A binder for this site has to cover hydrophobic side chains spread over a helix and a sheet, while also satisfying the polar backbone of a strand edge and a glycine-rich loop. The target is a four-carbon acid sugar kinase nucleotide binding domain-containing protein from Ferroplasma acidiphilum.

Target sequence: MDKIGIIIGSLTVITEKQVEYLKRTLRSDSLNIKNCPEIKLFYLQETDFSTVKDMGFISLLMECNALIMSGGETAFCVLNTSGFNYLESEEQILPLISTGTVHGGMLDGKRYVIKGGSLGDDDIYIKLIQHLSINTM

Starting 80-residue minibinder: MRAYFVFEDGKGRAYILSVEISSKEDVEEAKKKIKDFLSKGFRPVVPSISRKVPEDIKEFFEKEVLSLLKKHNPEINDFN

In silico complex, binder last:
């Protein structure tokens, strides 16, 4: 797993804390992963997701091996714009999180994570990155 | 207002249901769609609502829908 895209649709206080925890962890090289992935953060500033409908944005996501989509609206917009056919789900790793593989469209074959936007503790993104990195072995 | 729900079928598939809510009648239609997924044994995993909503419809929708979802996934306490 070489590149993980994290797409955030809205910045609640909880999400801001989670993102800041992630950034601190990345700055201190504290992921505890032998082959640390490159992390790309994407913030969607528009509530109508016009940026997601831009195929240039989806092309940036195609460079990622895995996608963490924060929020059901974010996931719906990204996946539908990509032209996906279906999601293959895997066994649930944490409450209220869906993980698996995208089938079809521009994001075909990529791992996905859909998490509720305010779900989880401050370290939630670290746990998700670790999960995605372990399953690539 | 738009609401989004991720359901998992326990057979290796996940689905995203999207509904448009502008009235209480739309809430009843959304409940009907949700109940259809639940009756097939699908588990709700991620409930979400859009960031810009009229507060009165939001409160009614959340009250009516959260109780339904919690019956099938007790971890659900709020929309994200």
């Amino acid at each position: 797993m070489d590149k993980i895209g994290i797409i955030i649709g809205s910045l609640t206080v909880i999400t801001e804390k989670q993102v800041e925890y992630l950034k601190r962890t990345l700055r201190s090289d504290s992921l505890n992963i032998k082959n640390c992935p490159e992390i790309k953060l994407f913030y969607l500033q528009e509530t109508d997701f016009s940026t997601v409908k831009d195929m240039g944005f989806i092309s940036l996501l195609m460079e990622c091996n895995a996608l963490i989509m924060s929020g059901g609206e974010t996931a719906f917009c990204v996946l539908n714009t990509s032209g996906f056919n279906y999601l293959e789900s895997e066994e649930q790793i944490l409450p209220l999180i869906s993980t698996g593989t995208v089938h079809g469209g521009m994001l075909d074959g990529k791992r996905y994570v859909i998490k509720g936007g305010s779900l989880g503790d401050d370290d939630i993104y670290i746990k998700l990155i670790q999960h995605l990195s372990i399953n690539t072995m | 207002m738009r609401a989004y729900f991720v359901f998992e079928d326990g057979k290796g598939r996940a689905y995203i249901l999207s509904v448009e809510i502008s009235s209480k009648e739309d809430v009843e239609e959304a409940k009907k769609k949700i109940k259809d997924f639940l009756s097939k044994g699908f588990r709700p995993v991620v409930p979400s609502i859009s960031r810009k909503v009229p507060e009165d419809i939001k409160e009614f929708f959340e009250k009516e829908v959260l109780s339904l979802l919690k019956k099938h996934n007790p971890e659900i306490n709020d929309f994200n």

All structures and binding changes here come from computer prediction, not from experiment. Each mutant alters the baseline, the best binder so far.

## Mutant 1: V46F

Binder Val46, in strand 3, rests against target Ile114. With phenylalanine there, predicted affinity is essentially unchanged. The ring also reaches target Gly72, Leu96, Lys115 and Gly116, but binder Val6 and Val45 each lose a contact, which may cancel the gain.

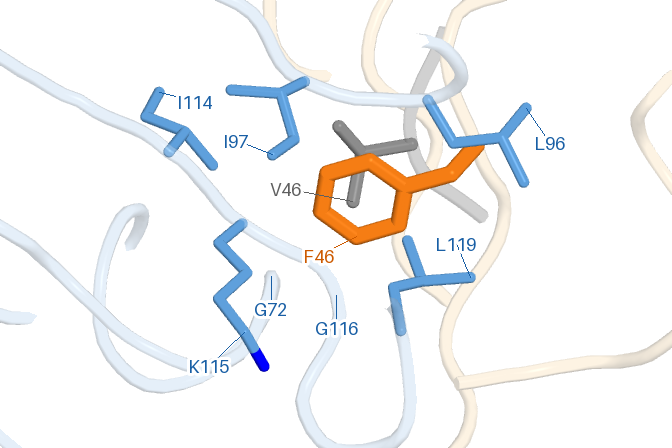
V46F, with the old side chain gray, the new one orange, and target residues including Leu96 and Ile114 blue. Each close-up shows one of several predicted models, with close polar atoms joined by dashes; the description keeps to bonds found in a majority of the models.

## Mutant 2: E75Y

Binder Glu75 lies in a loop against target Pro95 and Leu96. The modelled interaction stays about the same. Tyrosine meets the same pair, apparently adding little, and binder Asn80 loses touch with target Gly116.

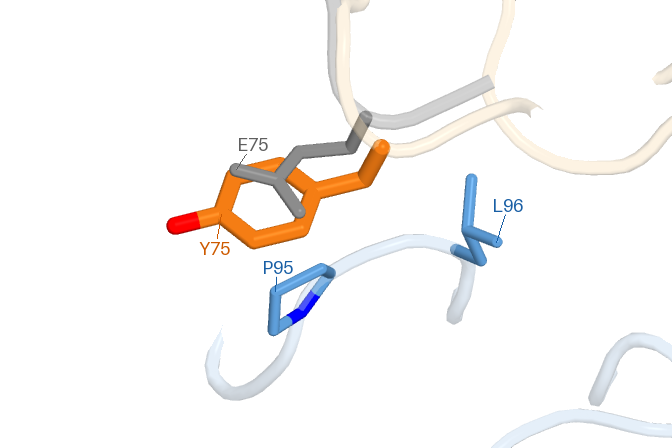
E75Y beside target Pro95 and Leu96.

## Mutant 3: Y4N, A14F, V45W

In the binder's sheet, Tyr4 touches target Gly72, Glu73 and Phe76, Ala14 pairs its backbone with target Leu87, and Val45 covers target Leu96, Ile97 and Ser98. Predicted affinity decreases sharply, and the binder cannot be placed reliably. Losing a ring or crowding the sheet could each be responsible.

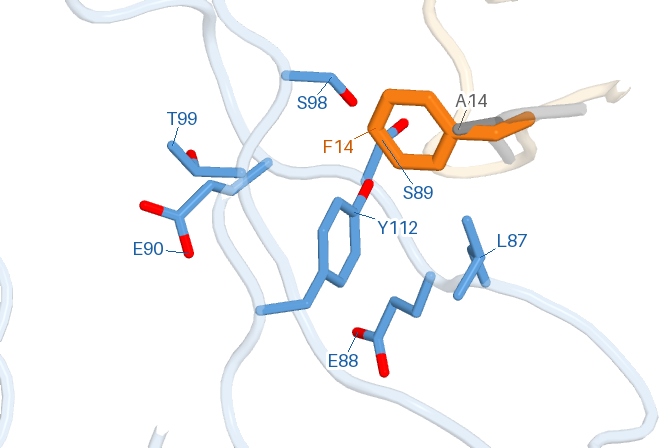
A14F superimposed on the baseline pose, near target Leu87, Ser89 and Tyr112.

## Mutant 4: A14H

Binder Ala14, nestled against target Leu87, now changes alone. The mutant is a much poorer predicted binder, with no dependable docking geometry. The paired strands probably leave too little room for an imidazole ring.

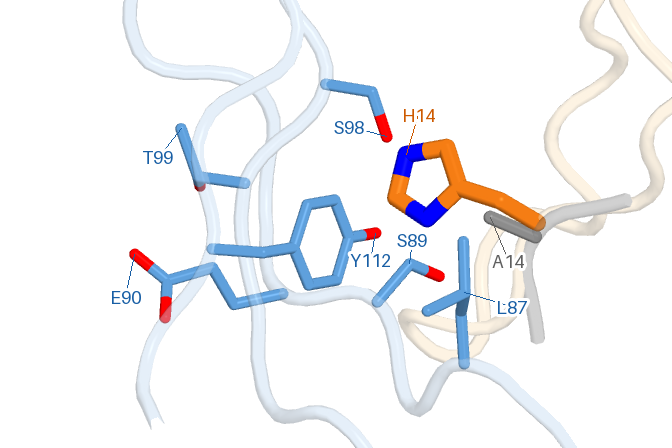
A14H superimposed on the baseline pose, near target Leu87, Ser98 and Tyr112.

## Mutant 5: K52Q

Binder Lys52 sits in a loop without a lasting target contact. Predicted affinity holds level. Glutamine finds no partner either, suggesting that this charge matters little.

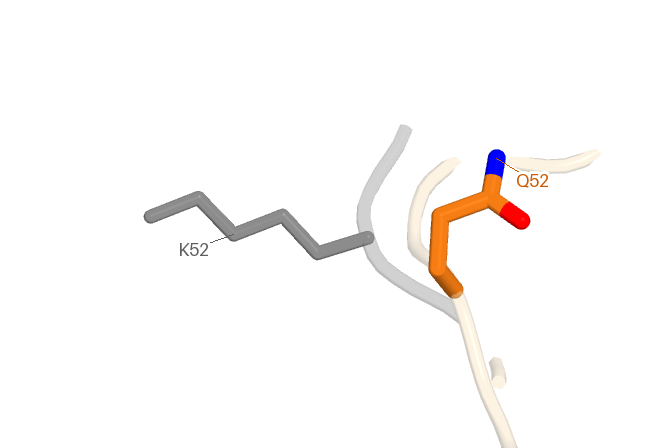
K52Q, with the old binder overlaid on the new pose and no target residue close enough to draw.

## Mutant 6: V46I, S67A, N80Q

Binder Val46 touches target Ile114, the binder's terminal Asn80 touches target Gly116, and binder Ser67, in helix 2, has no regular partner. This mutant outperforms the starting design in silico and becomes the baseline.

Binder Ile46 spans target Leu96, Ile97, Ile114 and Lys115. Binder Gln80 meets target Leu96 and Gly116 and hydrogen-bonds to the backbone of target Ser118 and Leu119, while binder Val45, Glu75 and Ile76 give up some packing. Fuller hydrophobic coverage and a longer-reaching amide are plausible reasons, though no mutation is isolated.

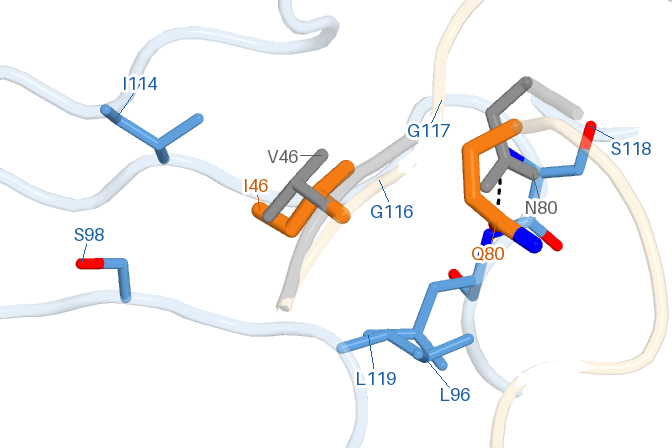
V46I and N80Q with target Leu96, Ile114 and the loop from Gly116 to Leu119.

## Mutant 7: I46W

Binder Ile46 occupies the patch around target Leu96 and Ile114. With tryptophan, the modelled interaction gets far weaker and the pose becomes uncertain. Since phenylalanine is tolerated in the starting design, the double ring likely exceeds the available space.

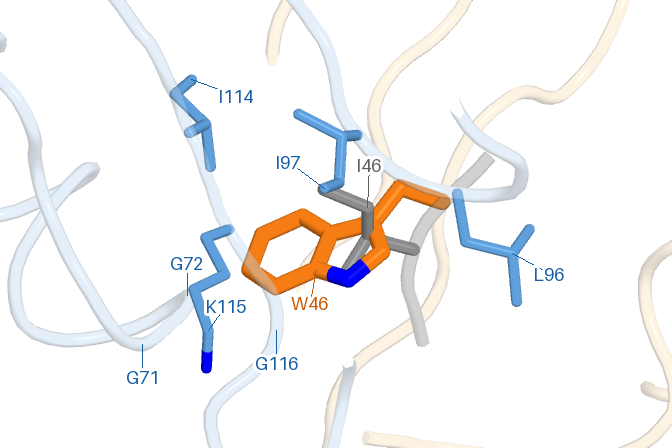
I46W among target Gly72, Leu96, Ile114 and Lys115.

## Mutant 8: S18Y, E75L

Binder Ser18, in strand 2, touches target Phe76, and binder Glu75 touches target Pro95. The mutant roughly matches the baseline in silico. Both replacements keep the same partners, and binder Gln80 loses target Leu96, so the added hydrophobic surface seems to buy little.

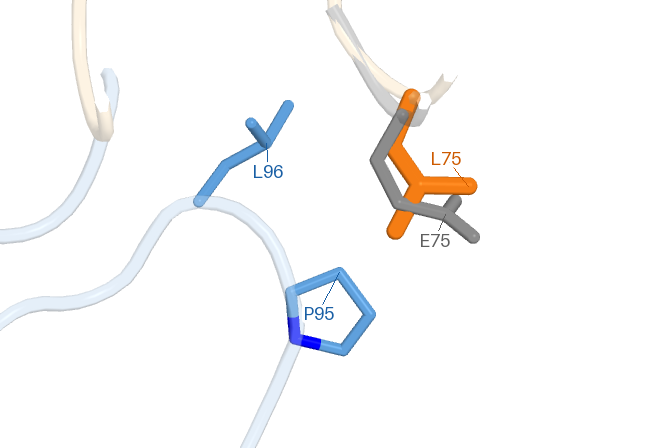
E75L beside target Pro95 and Leu96.

## Mutant 9: D78E

Binder Asp78, in the terminal loop, makes no consistent target contact. Predicted affinity increases, and the mutation is carried forward. Glu78 only grazes target Ser118, but binder Gln80 gains a hydrogen bond to that serine. The longer side chain may help indirectly by settling the tail.

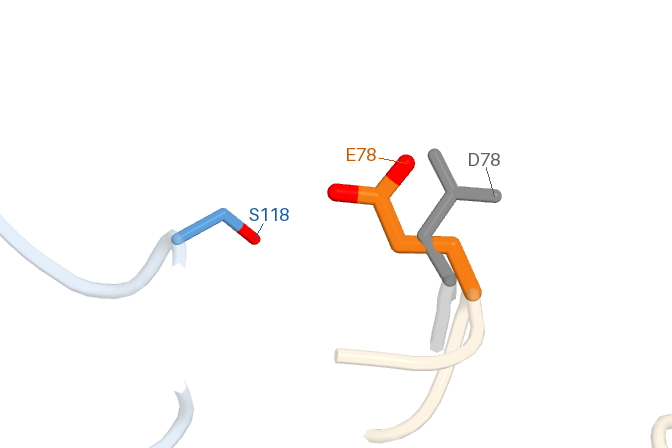
D78E near target Ser118.

## Mutant 10: S48G, K52Y, Q80N

Binder Ser48 hydrogen-bonds to the backbone of target Gly72, binder Lys52 brushes target Glu46 and Asp48, and binder Gln80 bonds to target Ser118 and Leu119. Predicted affinity is much lower. Gly48 loses its contact, Tyr52 merely skims the target, and Asn80 retains only target Gly116. The missing hydrogen bonds are the likely cause, although their shares cannot be separated.

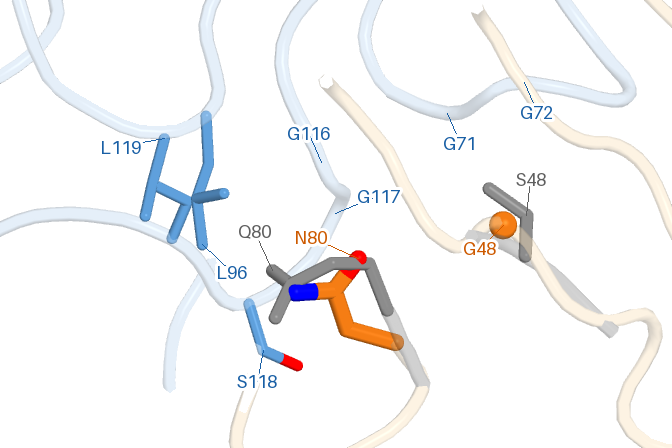
Q80N and S48G with target Gly72, Gly116, Ser118 and Leu119.

## Mutant 11: A3G, E25K

Neither binder Ala3, in strand 1, nor binder Glu25, in helix 1, steadily engages the target. The mutant is a better predicted binder and becomes the baseline. The new residues also lack steady partners, so the contacts do not explain the gain.

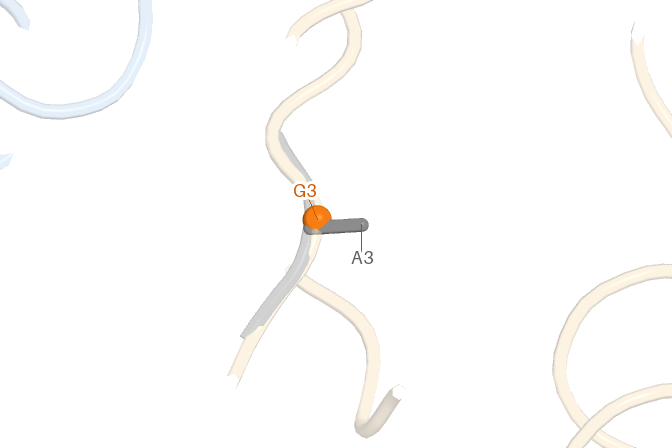
A3G, with no target residue near enough to show.

## Mutant 12: E8Q, R13V

Binder Glu8 touches target Ser89 and hydrogen-bonds to target Ser98. Binder Arg13 leans on target Tyr86 and bonds through its backbone to target Ser89. Predicted affinity hardly moves.

Gln8 keeps its contacts and adds a bond to the backbone of target Glu90, while Val13 keeps the backbone bond but loses target Tyr86. Gain and loss may balance.

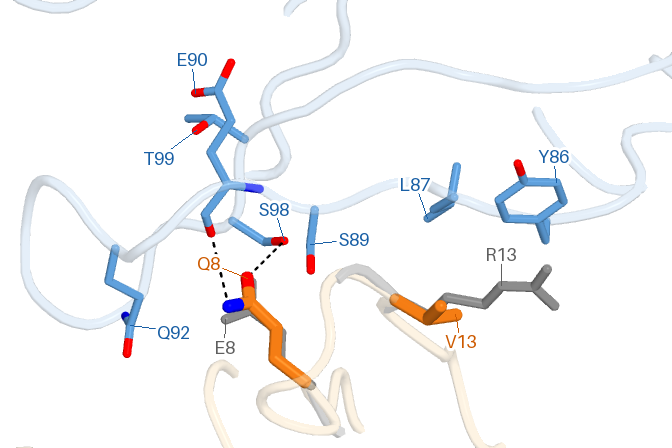
E8Q and R13V with target Tyr86, Ser89, Glu90 and Ser98.

## Mutant 13: V45Y, R51L

Binder Val45 sits on target Leu96 and Ile97, and binder Arg51, in a loop, lightly contacts target Ser10 and Leu11. The mutant underperforms heavily in silico and has no trustworthy pose. Crowding at position 45 would also fit the mutant containing V45W, but neither tests that position alone.

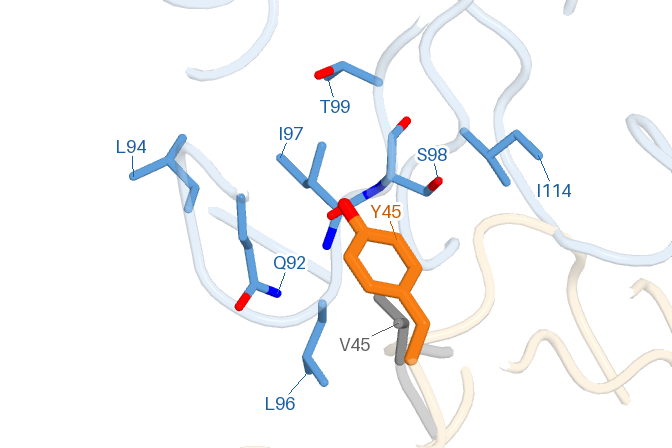
V45Y superimposed on the baseline pose, near target Gln92, Leu96 and Ile97.

## Mutant 14: A14H

Binder Ala14 still pairs with target Leu87 in the present baseline. With histidine, predicted affinity again decreases steeply. This time a pose emerges: His14 keeps the backbone pairing and hydrogen-bonds to target Ser98, but binder Glu8 loses target Ser89 and Ser98, and binder Arg13 loses its backbone bond. Despite some new contacts elsewhere, the ring appears to disrupt the polar network around it.

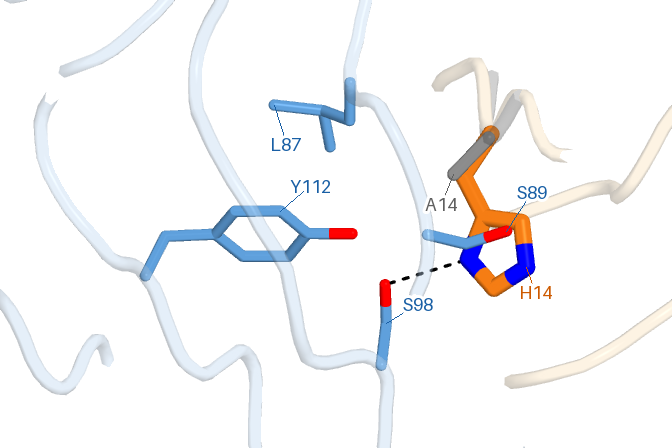
A14H among target Leu87, Ser89, Ser98 and Tyr112.

## Mutant 15: Y4F, R13N

Binder Tyr4 lies on target Gly72, Glu73 and Phe76, and binder Arg13 on target Tyr86. The modelled interaction gets weaker. Phe4 preserves the packing, whereas Asn13 loses target Tyr86. Mutant 12 tolerates that same loss, so the missing hydroxyl or asparagine itself may contribute here.

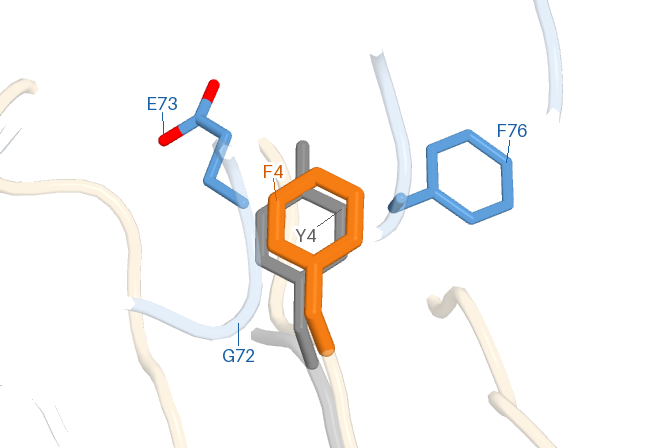
Y4F against target Gly72, Glu73 and Phe76.

## Mutant 16: S18L, R43H, Q80H

Binder Ser18 touches target Phe76, binder Arg43 in strand 3 hydrogen-bonds to target Gln92, and binder Gln80 bonds to target Gly117 and Leu119. The result is a far poorer predicted binder whose placement is unresolved. Histidine may lack the reach for the side-chain bonds at either position.

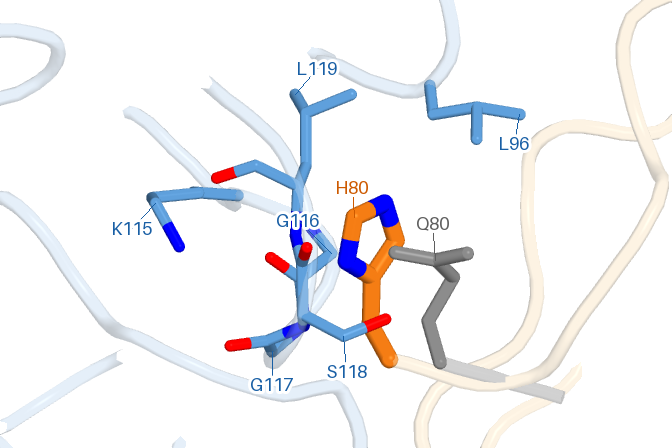
Q80H superimposed on the baseline pose, by target Leu96 and Lys115 through Leu119.

## Mutant 17: A14T, S18V

In binder strand 2, Ala14 meets target Leu87 and Ser18 meets target Phe76. Predicted affinity is far lower, with no reliable pose. Position 18 accepts tyrosine in mutant 8, while every mutant enlarging position 14 fares badly, so threonine is the likelier cause.

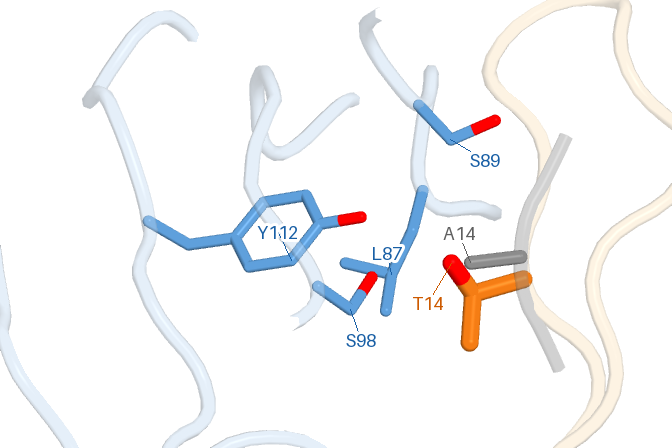
A14T superimposed on the baseline pose, near target Leu87, Ser89, Ser98 and Tyr112.

## The final design and the target's preferences

Mutant 11 is the best overall, with much higher predicted affinity than the start and a confidently modelled interface. It carries A3G, E25K, V46I, S67A, D78E and N80Q.

Final sequence: MRGYFVFEDGKGRAYILSVEISSKKDVEEAKKKIKDFLSKGFRPVIPSISRKVPEDIKEFFEKEVLALLKKHNPEINEFQ

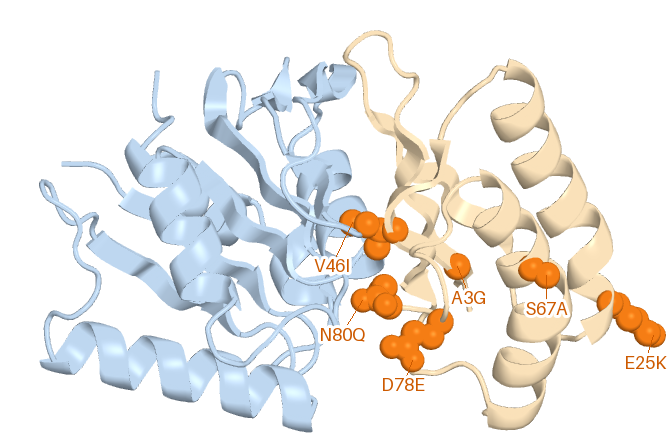
The final complex, with the target pale blue, the binder pale orange, and side chains that differ from the start as orange spheres.

The predictions favor a binder whose residues 12 to 14 pair closely with the backbone of target Leu87 and Ser89, with a small alanine at 14 and a polar side chain at 8 reaching target Ser98. They favor medium aliphatic residues, binder Val45 and Ile46, over target Leu96, Ile97 and Ile114, and binder Tyr4 and Ile16 against the helix bearing target Phe76.

Around that core, the favored design keeps hydrogen bonds from binder Ser48 to target Gly72, from binder Arg43 to target Gln92, and from binder Gln80 to the glycine-rich loop, with glutamate preferred to aspartate at binder position 78. Binder positions 52 and 75 look more permissive. The predictions argue against enlarging binder Ala14 or placing tryptophan at 46 and, less certainly, against aromatics at 45 or removing those outer hydrogen bonds.